We started from an antibody Fv modelled against an alphaproteobacterial protein containing an alkaline proteinase inhibitor/outer membrane lipoprotein Omp19 domain.

The target sequence was: MKWAAVMAVAMAISSAASGQTLKLMDLVDPAMLKDIYGAWELQDAKGRKRCRVVLKSESTIGGSQIDVAKDCARTFPVMDEIAAWRLYEGWTIGFADATRKLRIRFSTPDNRYVAEPETDGIFTIVKK

The starting antibody, numbered sequentially along each chain, was: VH: EVKLEESGGGLVQPGRSMKLSCVASGFDFSDDSINWVRQSPEKGLEWIAQILSKDFDYETYYSDSVKGRFTISRDDSKSSVYLQMKNLRSEDMGIYYCTWEGVKSENWGQGTSVTVSS VL: DVVMTQTPLSLPVSLGDQASISCRSSQSFLNRYSLILLHWYLQKPGQSPKLLIHRVSNRASGVPDRFSGSGSGTDFTLKISRVEAEDLGVYFCSQATTLPFTFGGGTKLELK

Backbone model:
Amino acid sequence: MKWAAVMAVAMAISSAASGQTLKLMDLVDPAMLKDIYGAWELQDAKGRKRCRVVLKSESTIGGSQIDVAKDCARTFPVMDEIAAWRLYEGWTIGFADATRKLRIRFSTPDNRYVAEPETDGIFTIVKK
Amino acid sequence: EVKLEESGGGLVQPGRSMKLSCVASGFDFSDDSINWVRQSPEKGLEWIAQILSKDFDYETYYSDSVKGRFTISRDDSKSSVYLQMKNLRSEDMGIYYCTWEGVKSENWGQGTSVTVSS
Amino acid sequence: DVVMTQTPLSLPVSLGDQASISCRSSQSFLNRYSLILLHWYLQKPGQSPKLLIHRVSNRASGVPDRFSGSGSGTDFTLKISRVEAEDLGVYFCSQATTLPFTFGGGTKLELK
Repeated sequence: MKWAAVMAVAMAISSAASGQTLKLMDLVDPAMLKDIYGAWELQDAKGRKRCRVVLKSESTIGGSQIDVAKDCARTFPVMDEIAAWRLYEGWTIGFADATRKLRIRFSTPDNRYVAEPETDGIFTIVKK
Repeated sequence: EVKLEESGGGLVQPGRSMKLSCVASGFDFSDDSINWVRQSPEKGLEWIAQILSKDFDYETYYSDSVKGRFTISRDDSKSSVYLQMKNLRSEDMGIYYCTWEGVKSENWGQGTSVTVSS
Repeated sequence: DVVMTQTPLSLPVSLGDQASISCRSSQSFLNRYSLILLHWYLQKPGQSPKLLIHRVSNRASGVPDRFSGSGSGTDFTLKISRVEAEDLGVYFCSQATTLPFTFGGGTKLELK
């Protein structure tokens, strides 16, 4: 019964990861969240354009608070509109605007988060 | 070319029910929040309800004037949003618009008229 | 609830005049300026409202540059530099930053 329940959870996670529907990650170890909170850097594909954000734990409308560096919108215009961040199953980081529309998804197969869609040239986000 | 078209309005007696529909064409709103707004001579423009996208678990919000009586829903496969109105009152009378709101743009349908008369 | 108060209720003009419409919110919006969802609409007779200005000062696509929006804190203004006949109608402001979303009572721009 216990290993059957573990198998069901694993299959549900696999199904969510393979599907088009994003689900909030409900069963996240608090220690793993500490690895996500803090300073990150947005970069274009060539690494020439860079912009700092801070992913915070405090709630806001649309998700959790994000601090966007003052000049970030000059580097990546879409960032002038980003109001919150969210964590989805499959370790997807989503950026949402003030109308609560998901604008950018950063998905990772391993140790690199890649943007989808690539908006204003934002290609990746890197933990600092 | 983005277009929102409401339907389902008409004459209804107090205490009865009515369901409004909104169909989008020219864009896919499955990633967007959709609102209902009504307009009456007495109250002007009044926000009624909002439904968020699938990415936000289809969460819903209601004005206090309609909470418990109205239900907003959506069917993204049909590019449609609905407003189920129950126990209608005379103060619910007006033109009902569905609205799509982005950060840089916003579209309103042409509206559907709801008349509540005994 | 955030109350949006528009003045004047009626604004008679001659074509070619400047026009200025005020919208005051009952509370300051505490968001970054770029995240303040304060909008202006024009509703012509028999039509639905059409977006003119989004986020205080940004013209919507296709809106002539004679329309401008400004403001901060609780005070917001829509200006029309030279009124044309197609500009006549009722102007509304709105806020969509805080639930419930709220609208101003409207300002009718009409010929003298």

The heavy-chain CDRs gathered around the target loop from A98 to L102, with CDR-H2 also reaching target strand residues R86 and Y88. Light-chain CDR-L1 lay along the target's short helix at D80 and E81. Computation, not measurement, supplied these structures and judged whether each substitution strengthened, weakened or maintained binding.

The first variant was heavy-chain G102→D/light-chain T97→V, in the two CDR3 loops. The glycine had grazed target T99, and the threonine had no lasting contact. By the model, the pair was more likely to bind, and it became the template, the design we built on. The aspartate still only grazed T99, while the valine brushed target I61 and light-chain L99 settled against it. That nonpolar contact may have helped, but neither substitution was tested alone.

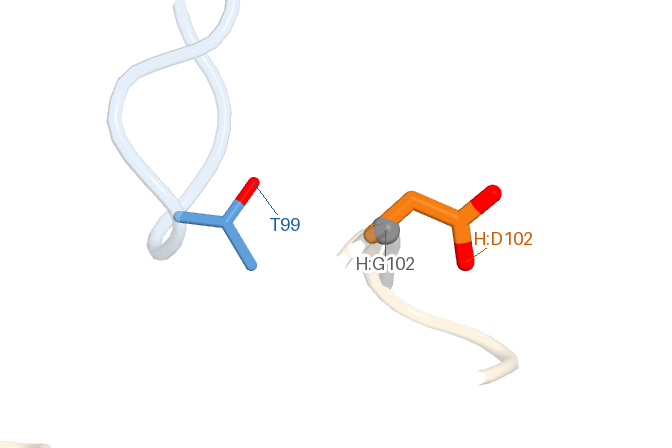
Heavy-chain G102→D beside target T99, with the old residue gray, the new orange and the target blue. Each close-up shows one of several predicted models, with close polar atoms joined by dashes; some don't hold up in repeat predictions, and the text doesn't count them.

Next came heavy-chain F56→M in CDR-H2, where the ring had rested among target G62, R86, A96, R100, K101 and L102. The model rated this variant more likely to bind, so it was carried forward. Methionine kept all those neighbours except K101 and added a backbone hydrogen bond to R86. Elsewhere, heavy-chain D55 met target L22, and heavy-chain Y61 and light-chain F101 closed on target I61. A slender, flexible side chain probably let the surrounding surfaces fit more closely.

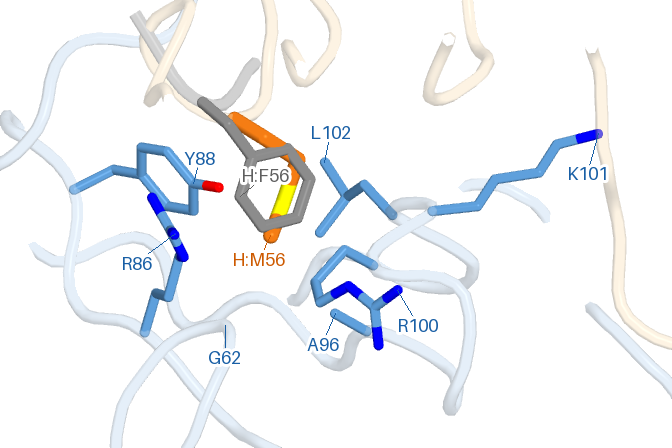
Heavy-chain F56→M among target G62, R86, A96, R100 and L102.

Heavy-chain Q50→Y replaced a CDR-H2 glutamine that hydrogen-bonded to target R100. Predicted binding was about as likely as before, and the template stood. Tyrosine lay against R100 instead, but heavy-chain E101 lost its salt bridge to that arginine, and heavy-chain M56 lost touch with target A96 and R100. The new packing may simply have offset those losses.

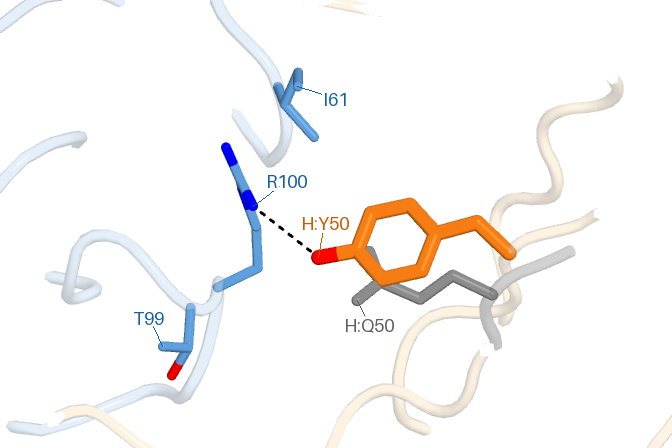
Heavy-chain Q50→Y near target I61, T99 and R100.

In CDR-H3, heavy-chain V103→Y changed a valine that touched target E81 and D97. This variant came out more likely to bind in the model, and the tyrosine joined the template. It kept E81 and exchanged D97 for target A98. Its broad ring plausibly spanned the space between helix and loop better, with a hydroxyl suited to the polar surroundings.

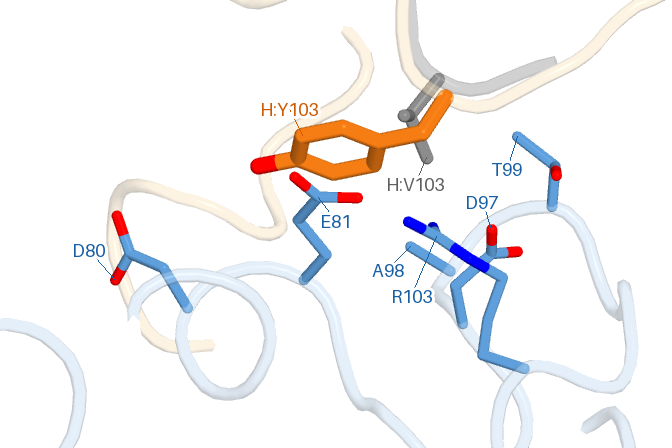
Heavy-chain V103→Y near target E81, D97 and A98.

Heavy-chain E101→F/Y103→L altered that tyrosine, on target E81 and A98, together with a glutamate that touched target T99 and paired with R100. Binding became less likely, by the model, and both were set aside. Phenylalanine retained T99 but could form no salt bridge, while leucine touched target E81, D97 and T99 without A98. Losing either the charge pair or the tyrosine ring could have been responsible.

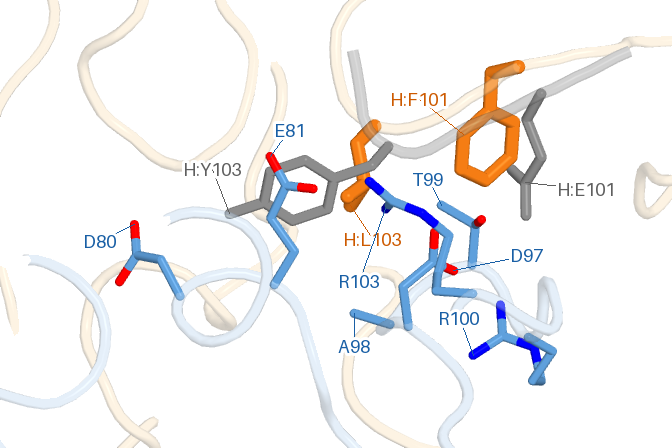
Heavy-chain E101→F/Y103→L near target E81, D97, A98, T99 and R100.

Light-chain L37→Q put an amide where a CDR-L1 leucine had leaned on target A98. The model saw little difference, so the template kept leucine. Glutamine made the same contact, and heavy-chain Y61 gained a hydrogen bond to the backbone of target G62. Apparently this spot did not require a purely hydrophobic side chain.

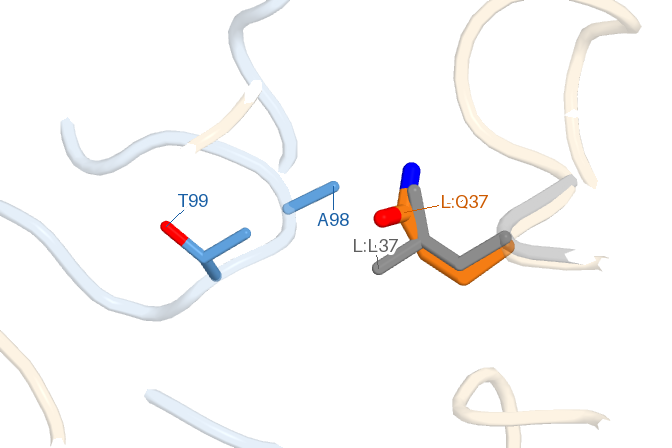
Light-chain L37→Q beside target A98 and T99.

With heavy-chain D55→F/Y103→S, we returned to the tyrosine on target E81 and A98. The CDR-H2 aspartate had touched target L22 and L102 and made a backbone hydrogen bond to Y88. This variant was predicted to be far less likely to bind than the template. Phenylalanine preserved the aspartate's contacts, but serine only skimmed the target. Heavy-chain M56 also lost target L102, and light-chain F101 lost target I61. Removing the tyrosine's bulk seemed the likelier cause, though the pairing left that unproven.

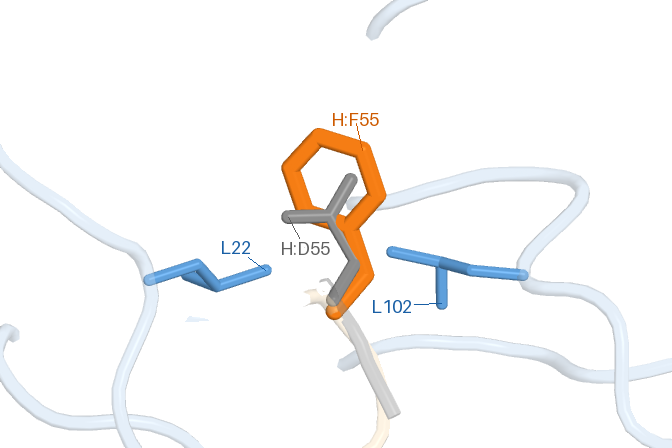
Heavy-chain D55→F beside target L22 and L102.

Heavy-chain K54→G/light-chain F101→Y changed a CDR-H2 lysine resting on target T21 and a CDR-L3 phenylalanine resting on target I61. The model judged it less likely to bind, leaving the template in place. Glycine scarcely reached the target, and the new tyrosine left I61 to hydrogen-bond with target R100. Heavy-chain D55 gained a hydrogen bond to the target's L22 backbone, while heavy-chain Y103 lost target A98. The added polar contacts perhaps failed to repay the lost packing.

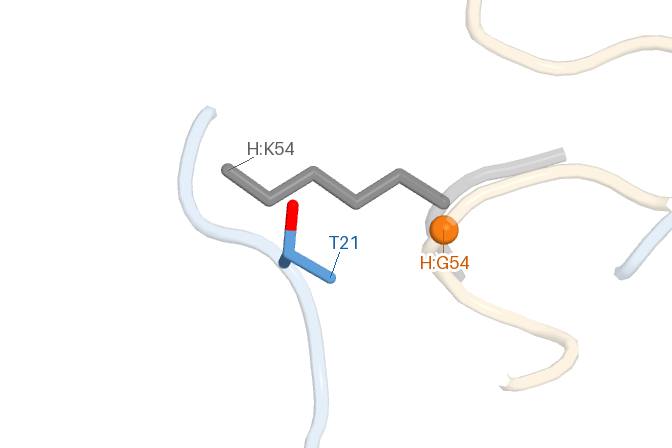
Heavy-chain K54→G beside target T21.

Heavy-chain M56→W revisited the methionine among target G62, R86, A96, R100 and L102. The computed likelihood of binding fell steeply against the template. Tryptophan lost L102 and the backbone hydrogen bond to R86, and heavy-chain Y103 shifted from target A98 to D97. The rigid double ring was probably too bulky to sit as methionine had.

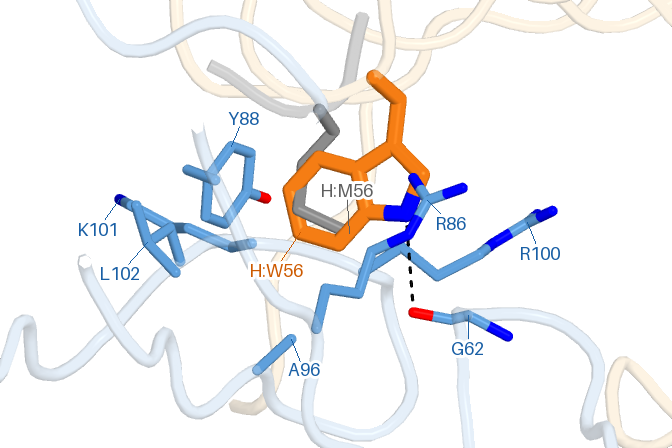
Heavy-chain M56→W among target G62, R86, A96, R100 and L102.

Heavy-chain M56→V placed a short, branched side chain in that same pocket. By the model, it was much less likely to bind, and methionine stayed. Valine touched only target R86, without the hydrogen bond, which suggested that it lacked the reach to fill the site. Heavy-chain D102 gained a salt bridge to target K101 but also approached the like charge of target D97.

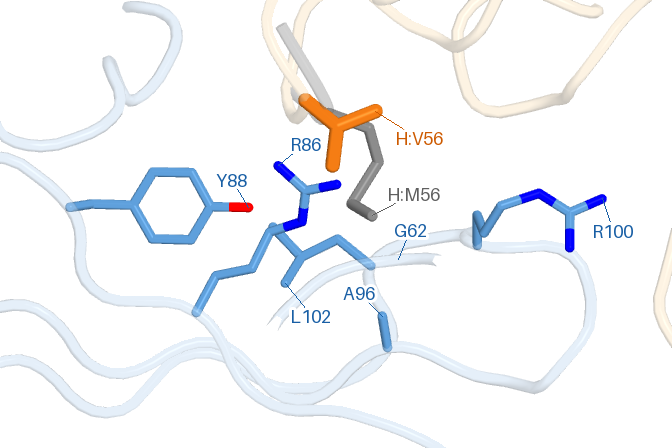
Heavy-chain M56→V among target G62, R86, A96, R100 and L102.

Heavy-chain D32→V/M56→L combined another substitution in this pocket with one in CDR-H1, where aspartate had formed a salt bridge with target K101. Relative to the template, binding was modelled as less likely. Valine made no steady contact, and leucine held target G62, R86 and R100 but lost A96, L102 and the backbone hydrogen bond. Heavy-chain Q50 and Y103 also let go of target R100 and A98, respectively. The missing charge, leucine's branched shape, or both may have mattered.

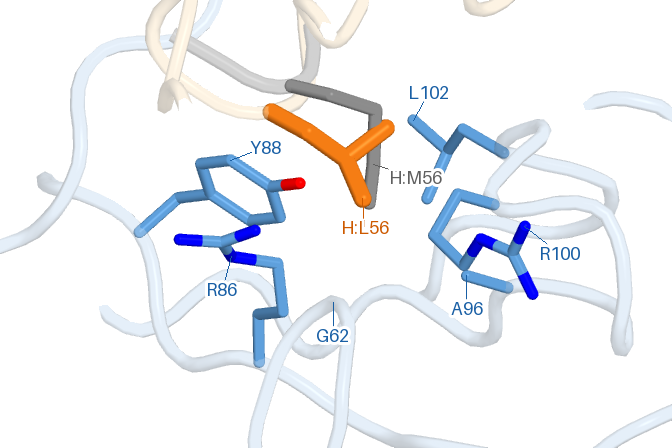
Heavy-chain M56→L among target G62, R86, A96, R100 and L102.

Heavy-chain D55→V changed the aspartate beside target L22, L102 and Y88. The predicted chance of binding hardly moved, and the template was retained. Valine kept the packing and the hydrogen bond, although heavy-chain M56 lost target L102. Because that bond used the antibody's backbone, it presumably needed no particular side chain.

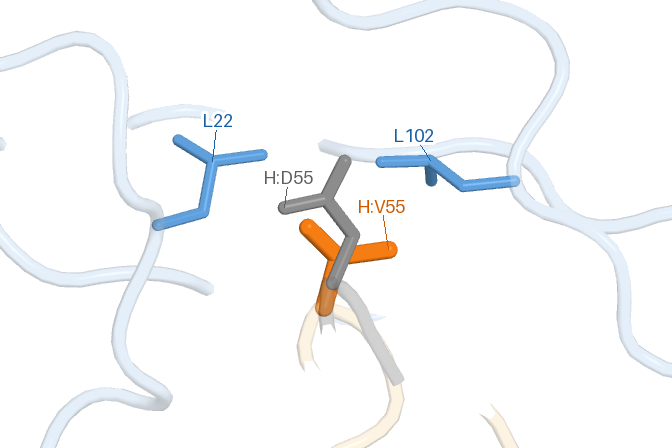
Heavy-chain D55→V beside target L22 and L102.

In CDR-L1, light-chain R32→E replaced an arginine that lay on target V68 and hydrogen-bonded to the backbone of M79, D80 and I82. The model found this variant far less likely to bind, and it was dropped. Glutamate held no stable contact. It could not donate hydrogen bonds to backbone carbonyls, and the target's acidic D80 and E81 probably repelled it.

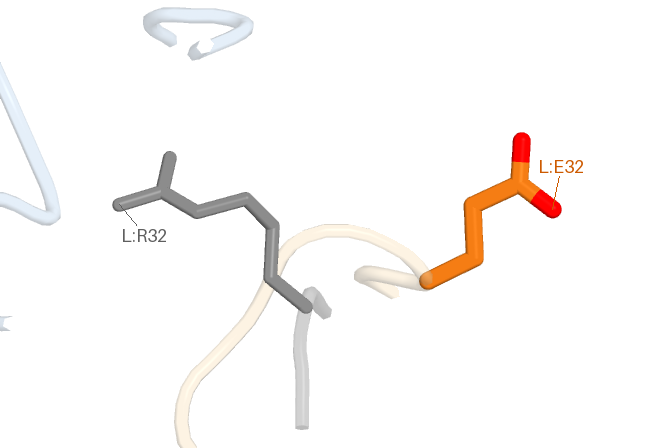
Light-chain R32→E, with the old antibody laid onto the new pose and no target residue near enough to draw.

Heavy-chain D55→E lengthened the acidic residue that touched target L22 and L102 and bonded to Y88. It was about equally likely to bind, by the model, so aspartate remained. Glutamate kept L102 and Y88, gave up L22 and formed a salt bridge with target R105. The contacts alone did not explain why that bridge brought no benefit.

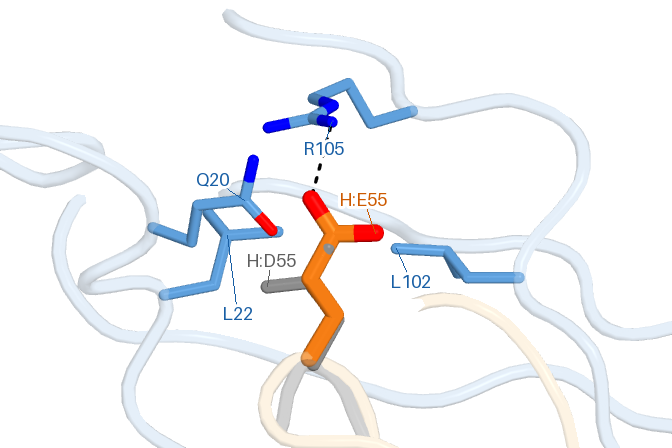
Heavy-chain D55→E near target Q20, L22, L102 and R105.

The best design overall carried heavy-chain F56→M/G102→D/V103→Y and light-chain T97→V. Its interface was confidently predicted, and the model rated it far more likely to bind than the starting antibody.

Its sequence was: VH: EVKLEESGGGLVQPGRSMKLSCVASGFDFSDDSINWVRQSPEKGLEWIAQILSKDMDYETYYSDSVKGRFTISRDDSKSSVYLQMKNLRSEDMGIYYCTWEDYKSENWGQGTSVTVSS VL: DVVMTQTPLSLPVSLGDQASISCRSSQSFLNRYSLILLHWYLQKPGQSPKLLIHRVSNRASGVPDRFSGSGSGTDFTLKISRVEAEDLGVYFCSQAVTLPFTFGGGTKLELK

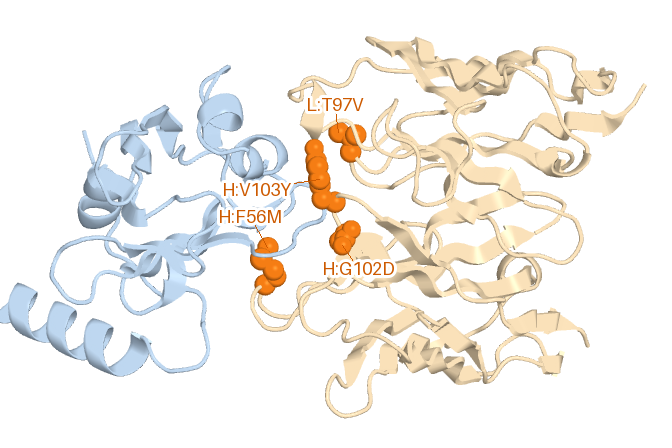
The final complex, with the target pale blue, the antibody pale orange and the substituted side chains as orange spheres.

So what did this target want? The predictions favored a long, unbranched methionine at heavy-chain 56, between target R86 and L102, and tyrosine at heavy-chain 103, across target E81 and A98. They favored arginine at light-chain 32, donating hydrogen bonds around the target's acidic helix. More tentatively, since the evidence came from paired substitutions, they favored acids at heavy-chain 32 and 101, facing target K101 and R100, and nonpolar light-chain packing on target I61. Heavy-chain 50 and 55 and light-chain 37 tolerated the single substitutions tried. The clearest things to avoid were a very bulky or short side chain at heavy-chain 56, an acid at light-chain 32 and, probably, a small residue at heavy-chain 103.